Engineer: The target is the integrase catalytic domain of TnsB, a transposition protein of transposon Tn7 from Escherichia coli.

Target sequence: QALGPGSRYEIDATIADIYLVDHHDRQKIIGRPTLYIVIDVFSRMITGFYIGFENPSYVVAMQAFVNACSDKTAICAQHDIEISSSDWPCVGLPDVLLADRGELMSHQVEALVSSFNVRVESAPPRRGDAKGIVESTFRTLQAEFKSFAPGIVEGSRIKSHGETDYRLDASLSVFEFTQIILRTILFRNNHLVMDKYDRDADFPTDLPSIPVQLWQWGM

Starting minibinder: MTRKEKQDLLLEALDRALDFVEQVPFESEDAAMDLILRVLRKYERELDRLGPEGARSVDAIIAEVYEEMQRE

Co-folded model of the target and the binder:
């Protein structure tokens, strides 16, 4: 199998740096959501996602995987975002699913995905000072909403006397947060030029290193 | 049916089974995954033997598997 788009997906999760509220009772803080993303290793396209409040688990990871393999027009429409299939063209199964963490691997997950002729592999975490593709992507996705969203968590900052508890500033529901994430994914997939993308000599000179275009060219 | 058509149907079945285990409490994640695996195996066998028009709906298979597990 060639190293092309759609052959190798990577999945991982993070707890987002934001507190969310209940959609129907905006004074009720639900907590910090877990964000899963699935990325095509070749094109760096974000192929799928899941947002919820469950702790990371194998079942939740499989929901992100199904999303990555499925048409995304319906889930976008459910969040008031109209797209065509060409705006997020990844549909179908990879050959390999890479998990960045060993705890996402289990015999049950392996049994499940083998029914689809998909192998589960551990990402090799031993390399060095470079963070994985997925971790880098989490950082940039979160940077997008951290500049404007209420309820942001600032890591390990020590609150001084007089500072407002950022949990009290929370006002976005999971619905609105999902809209932000979807718009960010769509922008990144369709418009982000990746300056550091390692291009082989065979790449056309007029092909920009934009995820969707790399995906379409390599398919 | 083609391999791709069967894979698409199995992926759709996985999606429905995942929705079910999200909405219904299970004793453990292993129990939830056990249901999903049983559903996919039963559905795949019916697809192979009876074709997509002869196989039961995924929801019917989910209900059967869940009831069986409750009695174990």
């Amino acid at each position: 199998q060639a190293l092309g788009p759609g052959s190798r997906y990577e999945i991982d999760a993070t707890i987002a740096d934001i507190y969310l509220v209940d959609h129907h009772d905006r004074q009720k803080i639900i907590g910090r959501p877990t964000l899963y993303i699935v990325i095509d290793v070749f094109s760096r396209m974000i192929t799928g996602f899941y947002i919820g409040f469950e702790n990371p688990s194998y079942v939740v990871a499989m929901q992100a995987f199904v999303n990555a393999c499925s048409d995304k027009t319906a889930i976008c429409a459910q969040h008031d975002i109209e797209i065509s299939s060409s705006d997020w063209p990844c549909v179908g199964l990879p050959d390999v699913l890479l998990a960045d963490r060993g705890e996402l691997m289990s015999h049950q997950v392996e049994a499940l995905v083998s029914s689809f002729n998909v192998r589960v592999e551990s990402a090799p975490p031993r390399r060095g000072d470079a963070k994985g593709i997925v971790e880098s992507t989490f950082r940039t996705l979160q940077a997008e909403f951290k500049s404007f969203a209420p309820g942001i968590v600032e890591g390990s900052r020590i609150k001084s006397h007089g500072e407002t508890d950022y949990r009290l500033d929370a006002s976005l529901s999971v619905f609105e947060f999902t809209q932000i994430i979807l718009r960010t994914i769509l922008f990144r997939n369709n418009h982000l030029v990746m300056d550091k993308y390692d291009r082989d000599a065979d790449f056309p000179t007029d092909l920009p290193s934009i995820p969707v275009q790399l995906w379409q060219w390599g398919m | 049916m083609t391999r791709k058509e069967k894979q698409d149907l199995l992926l759709e079945a996985l999606d429905r089974a995942l929705d079910f285990v999200e909405q219904v409490p299970f004793e453990s994640e292993d129990a939830a995954m056990d249901l999903i695996l049983r559903v996919l195996r039963k559905y795949e066998r019916e697809l192979d033997r009876l074709g997509p028009e002869g196989a039961r709906s995924v929801d019917a298979i989910i209900a059967e598997v869940y009831e069986e597990m409750q009695r174990e």

Analyst: All structures and binding outcomes here are computed predictions, not measurements.

Engineer: The first round changes the binder from L to Y at position 18 and M to N at position 33. What happens?

Analyst: L18 rests against target M62 and Q63, and M33 against target V59, Q108 and L112. Predicted binding is far weaker, so the parent sequence stays. The variant cannot be placed reliably on the target, but losing two aliphatic side chains from a largely hydrophobic surface is a plausible cause.

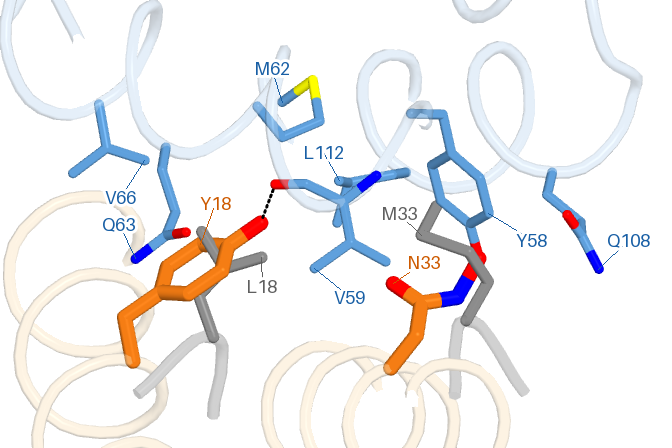
L to Y at position 18 and M to N at position 33 near target M62, Q63 and Q108, with old side chains gray, new ones orange and target residues blue. Here and below, any dashes link polar atoms that lie close in one sampled model; some don't hold up in repeat predictions, and the text doesn't count them.

Engineer: What about L to Y at position 14 and E to Q at position 22?

Analyst: L14 sits among target V66, L112 and F116, while E22 hydrogen-bonds to target Y50. The pair is predicted to be very harmful and is dropped. Y14 trades target L112 for M62, Q22 bonds to target Q63, and binder L37 loses contacts. Tyrosine may be too large or polar for position 14.

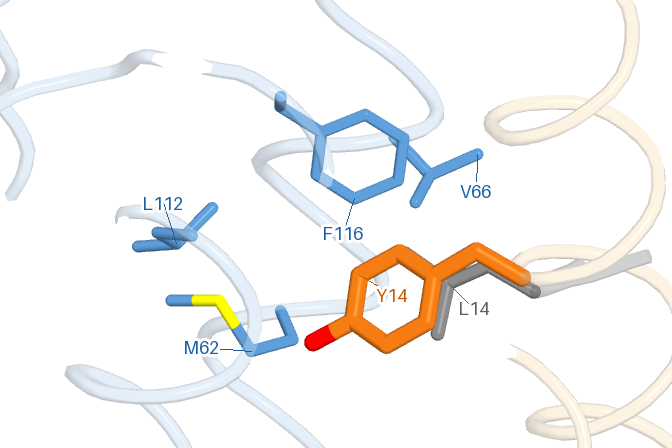
L to Y at position 14, beside target M62, V66, L112 and F116.

Engineer: And Q to M at position 7, with M to L at position 33?

Analyst: Q7 touches target L93 and hydrogen-bonds to the backbone of target F116; M33 meets target V59, Q108 and L112. Predicted affinity is lower, so neither edit is kept. M7 touches the same partners but cannot donate that bond, and L33 reaches only target Y58 and Q108. Either difference could matter.

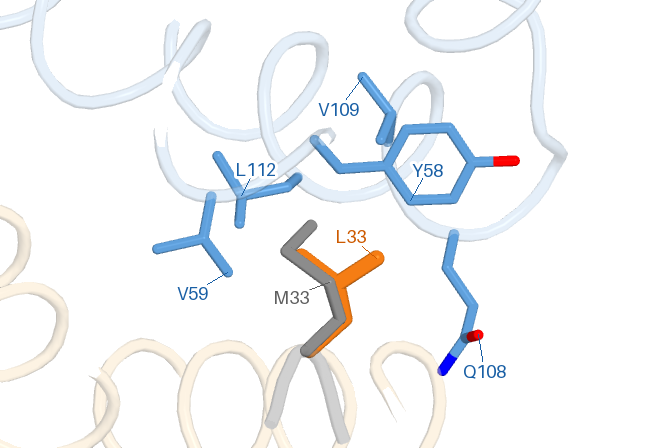
M to L at position 33, with target Y58, V59, Q108 and L112.

Engineer: Next come L to W at position 18, E to N at position 29 and L to H at position 37.

Analyst: L18 contacts target M62 and Q63. E29 hydrogen-bonds to target S57 and the backbone of Y58 and V59, and L37 lies on target Q108, A111 and L112. The set is predicted to be strongly deleterious and is discarded. No dependable bound arrangement emerges; crowding, lost hydrogen bonds or buried polarity could each contribute.

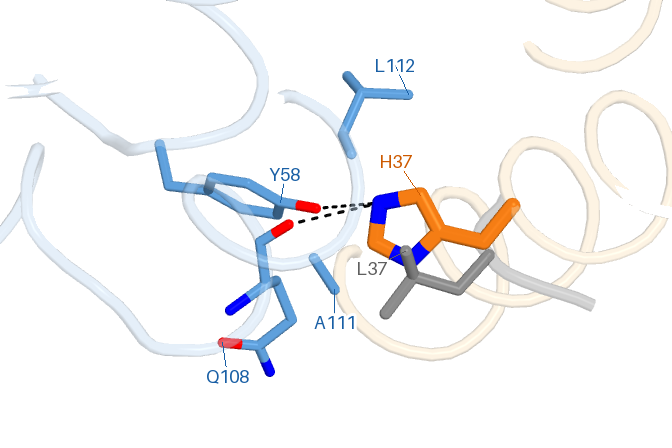
L to H at position 37, facing target Q108, A111 and L112.

Engineer: How about R to L at position 3, E to M at position 22 and L to V at position 40?

Analyst: R3 has no lasting partner, E22 bonds to target Y50 but lies near the like-charged target E54, and L40 touches target L112 and F116. Predicted binding is stronger, making this the parent sequence. L3 grazes target N117, M22 leans on target E54, and V40 retains target L112. Relieving charge repulsion may outweigh the lost hydrogen bond, though no edit is isolated.

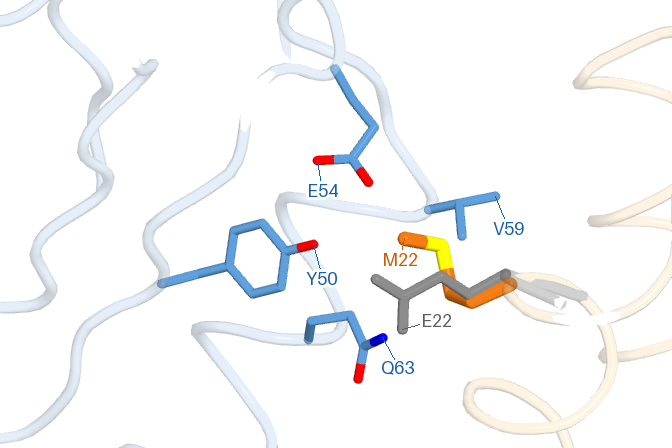
E to M at position 22, near target Y50 and E54.

Engineer: What follows from L to V at position 10 and M to Q at position 33?

Analyst: L10 touches target F116, and M33 now nestles among target Y58, V59, Q108 and V109. Predicted affinity is much lower, and the parent sequence stands. V10 keeps its partner, but Q33 loses both target valines, and binder E29 loses its hold on target Y58. A polar amide probably suits this hydrophobic spot poorly.

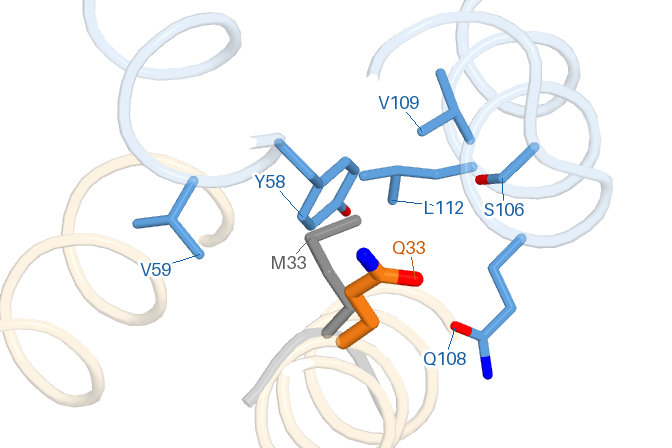
M to Q at position 33, among target Y58, V59, Q108 and V109.

Engineer: Now take D to S at position 30 and E to Q at position 64.

Analyst: D30 bonds through its backbone to target Q108, while E64, on the third helix, has no regular target contact. These edits are predicted to be beneficial and are carried forward. S30 keeps the backbone bond and adds a side-chain bond to target Q108, and binder V21 and M22 reach target V59. The hydroxyl is a likely contributor, although the pair also removes negative charge.

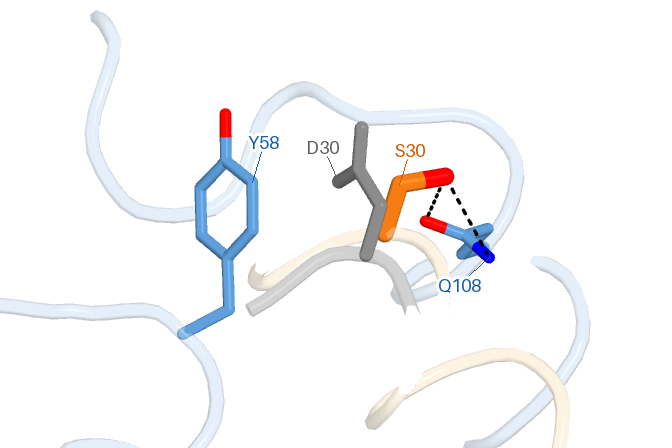
D to S at position 30, beside target Y58 and Q108.

Engineer: What about L to I at position 37 and Q to R at position 70?

Analyst: L37 currently meets target A111 and L112; Q70 has no consistent partner. Predicted binding is slightly stronger, so both enter the parent sequence. I37 contacts target Q108 and L112, while R70 stays uninvolved. Isoleucine's branching may fit this target helix a little better.

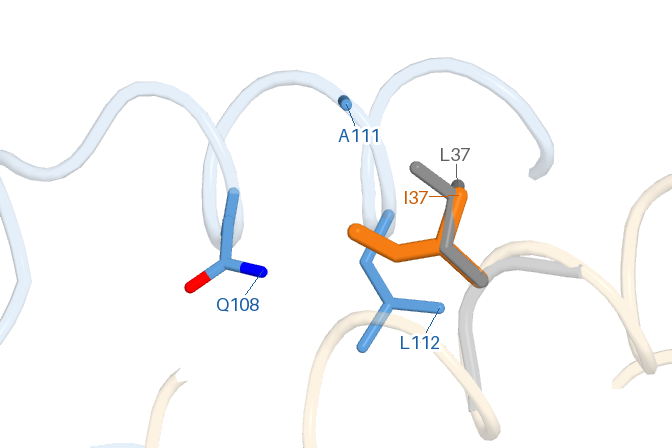
L to I at position 37, against target Q108, A111 and L112.

Engineer: And L to F at position 14, with D to Y at position 15?

Analyst: Both old residues touch target V66, and L14 also meets target L112 and F116. The combination is predicted to be very harmful and is not adopted. F14 adds target M62 and Y15 stays on target V66, but contacts vanish elsewhere, including binder R41's bond to the backbone of target A111. The rings may push the helices out of position.

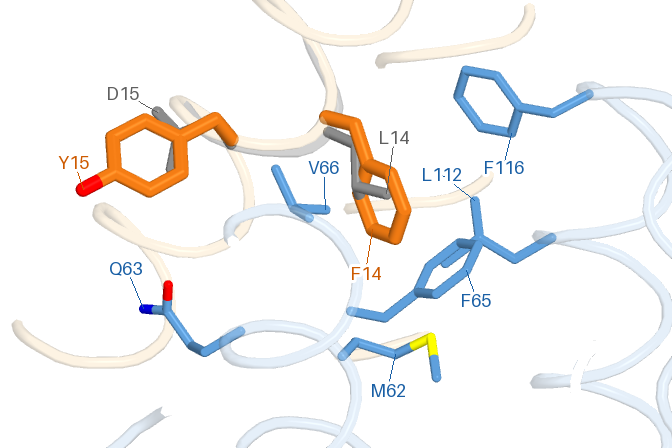
L to F at position 14 and D to Y at position 15, around target M62, V66 and F116.

Engineer: Next are Q to R at position 23, E to S at position 44 and E to Q at position 46.

Analyst: Of these, only E44 reaches the target, brushing its S115. The round is predicted to be neutral, leaving the parent sequence unchanged. None of the new residues holds a target contact, and binder R41's bond to target A111 disappears, which suggests that bond is dispensable.

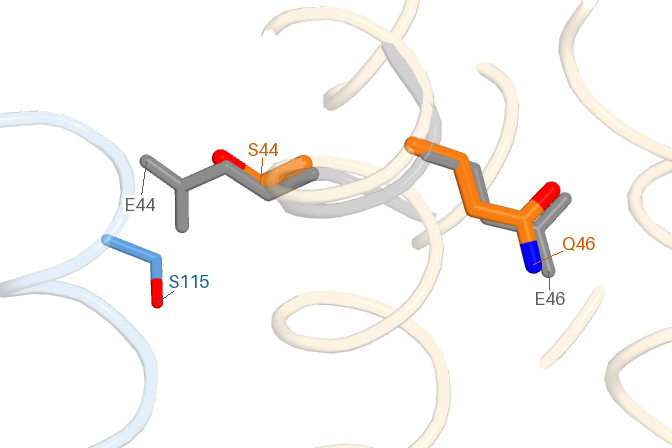
E to S at position 44 and E to Q at position 46, with target S115.

Engineer: How do D to G at position 15 and I to L at position 36 fare?

Analyst: D15 lies against target V66, and I36 against target L112. Predicted affinity is higher, and this becomes the parent sequence. G15 only skims target V66, which binder L18 now reaches, while L36 keeps target L112. Removing a charged side chain may let the hydrophobic faces settle together, though leucine's shape could also help.

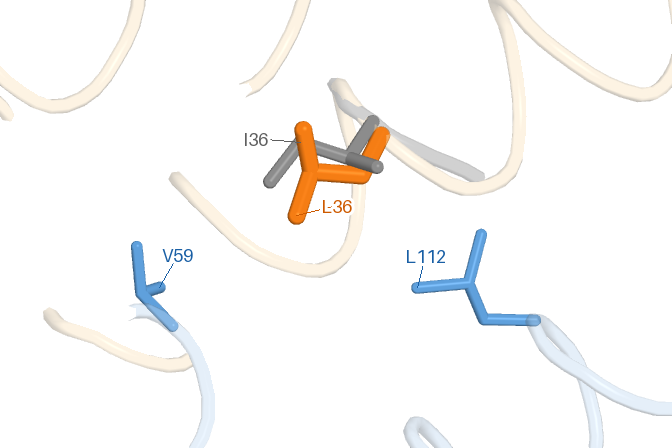
I to L at position 36, near target V59 and L112.

Engineer: What about L to W at position 18 and D to T at position 34?

Analyst: L18 is surrounded by target V59, M62, Q63 and V66, whereas D34 just brushes target Q108. Predicted binding is far weaker, so both edits are dropped. There is no trustworthy complex to inspect. Every round with an aromatic at position 18 ends this way, suggesting limited room, though other edits always accompany it.

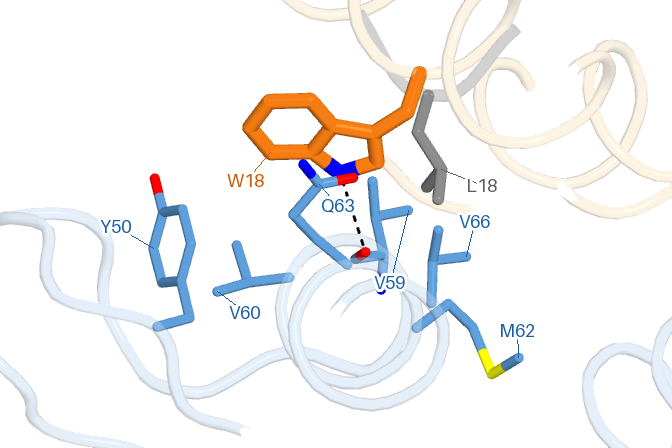
L to W at position 18, among target V59, M62, Q63 and V66.

Engineer: And L to Q at position 3, M to F at position 22 and E to D at position 27?

Analyst: L3 grazes target N117, M22 touches target E54 and V60, and the binder's loop residue E27 has no stable partner. The set is predicted to be harmless but no gain, so the parent sequence stays. Q3 and D27 behave like their predecessors, while F22 adds target Y50, V59 and Q63. Broader contact need not raise predicted affinity.

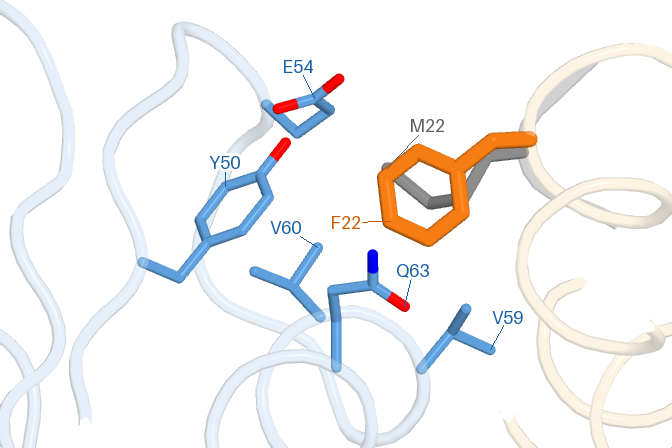
M to F at position 22, with target Y50, E54, V59, V60 and Q63.

Engineer: What happens with M to Y at position 22 and I to L at position 37?

Analyst: M22 meets target E54 and V60, and I37 covers target Q108, A111 and L112. Predicted affinity is much lower, and neither edit is retained. Y22 hydrogen-bonds to target E54 but leaves V60, L37 loses target Q108, and binder L18 loses target V59. Since phenylalanine is tolerated at position 22 and the earlier round at position 37 has only a slight effect, tyrosine's hydroxyl is suspect. The contacts do not fully explain so large a drop.

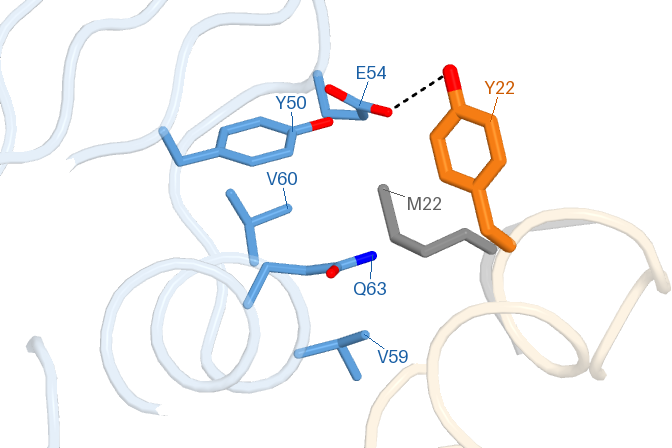
M to Y at position 22, near target Y50, E54 and V60.

Engineer: Which design is best overall?

Analyst: The parent sequence, whose predicted binding is far stronger than the starting design's. It carries L3, G15, M22, S30, L36, I37, V40, Q64 and R70.

Final sequence: MTLKEKQDLLLEALGRALDFVMQVPFESESAAMDLLIRVVRKYERELDRLGPEGARSVDAIIAQVYEEMRRE

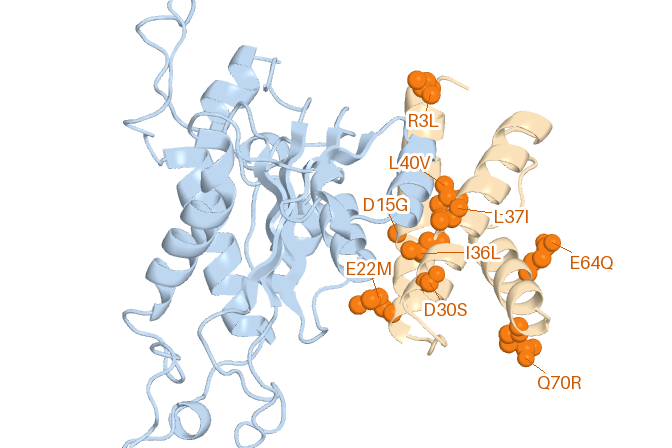
The final complex, with the target pale blue, the binder pale orange and side chains that differ from the start as orange spheres.

Engineer: So what does this target want from a binder?

Analyst: The predictions favor an aliphatic face spread over two helices. On the first, binder L10, L11, L14 and L18 cover the patch around target M62, V66 and F116. On the second, binder M33 fits between target V59 and V109, while binder L36, I37 and V40 gather around target L112.

Hydrogen bonds border that face: binder Q7 to the backbone of target F116, binder E29 to the backbone of target Y58 and V59, and binder S30 to target Q108. The predictions also favor a nonpolar side chain at binder position 22, beside target E54, and a minimal residue at position 15.

They disfavor aromatics at binder positions 14 and 18, polar replacements at 33 and 37, and tyrosine at 22. Because the edits come in groups, each of these preferences remains an inference.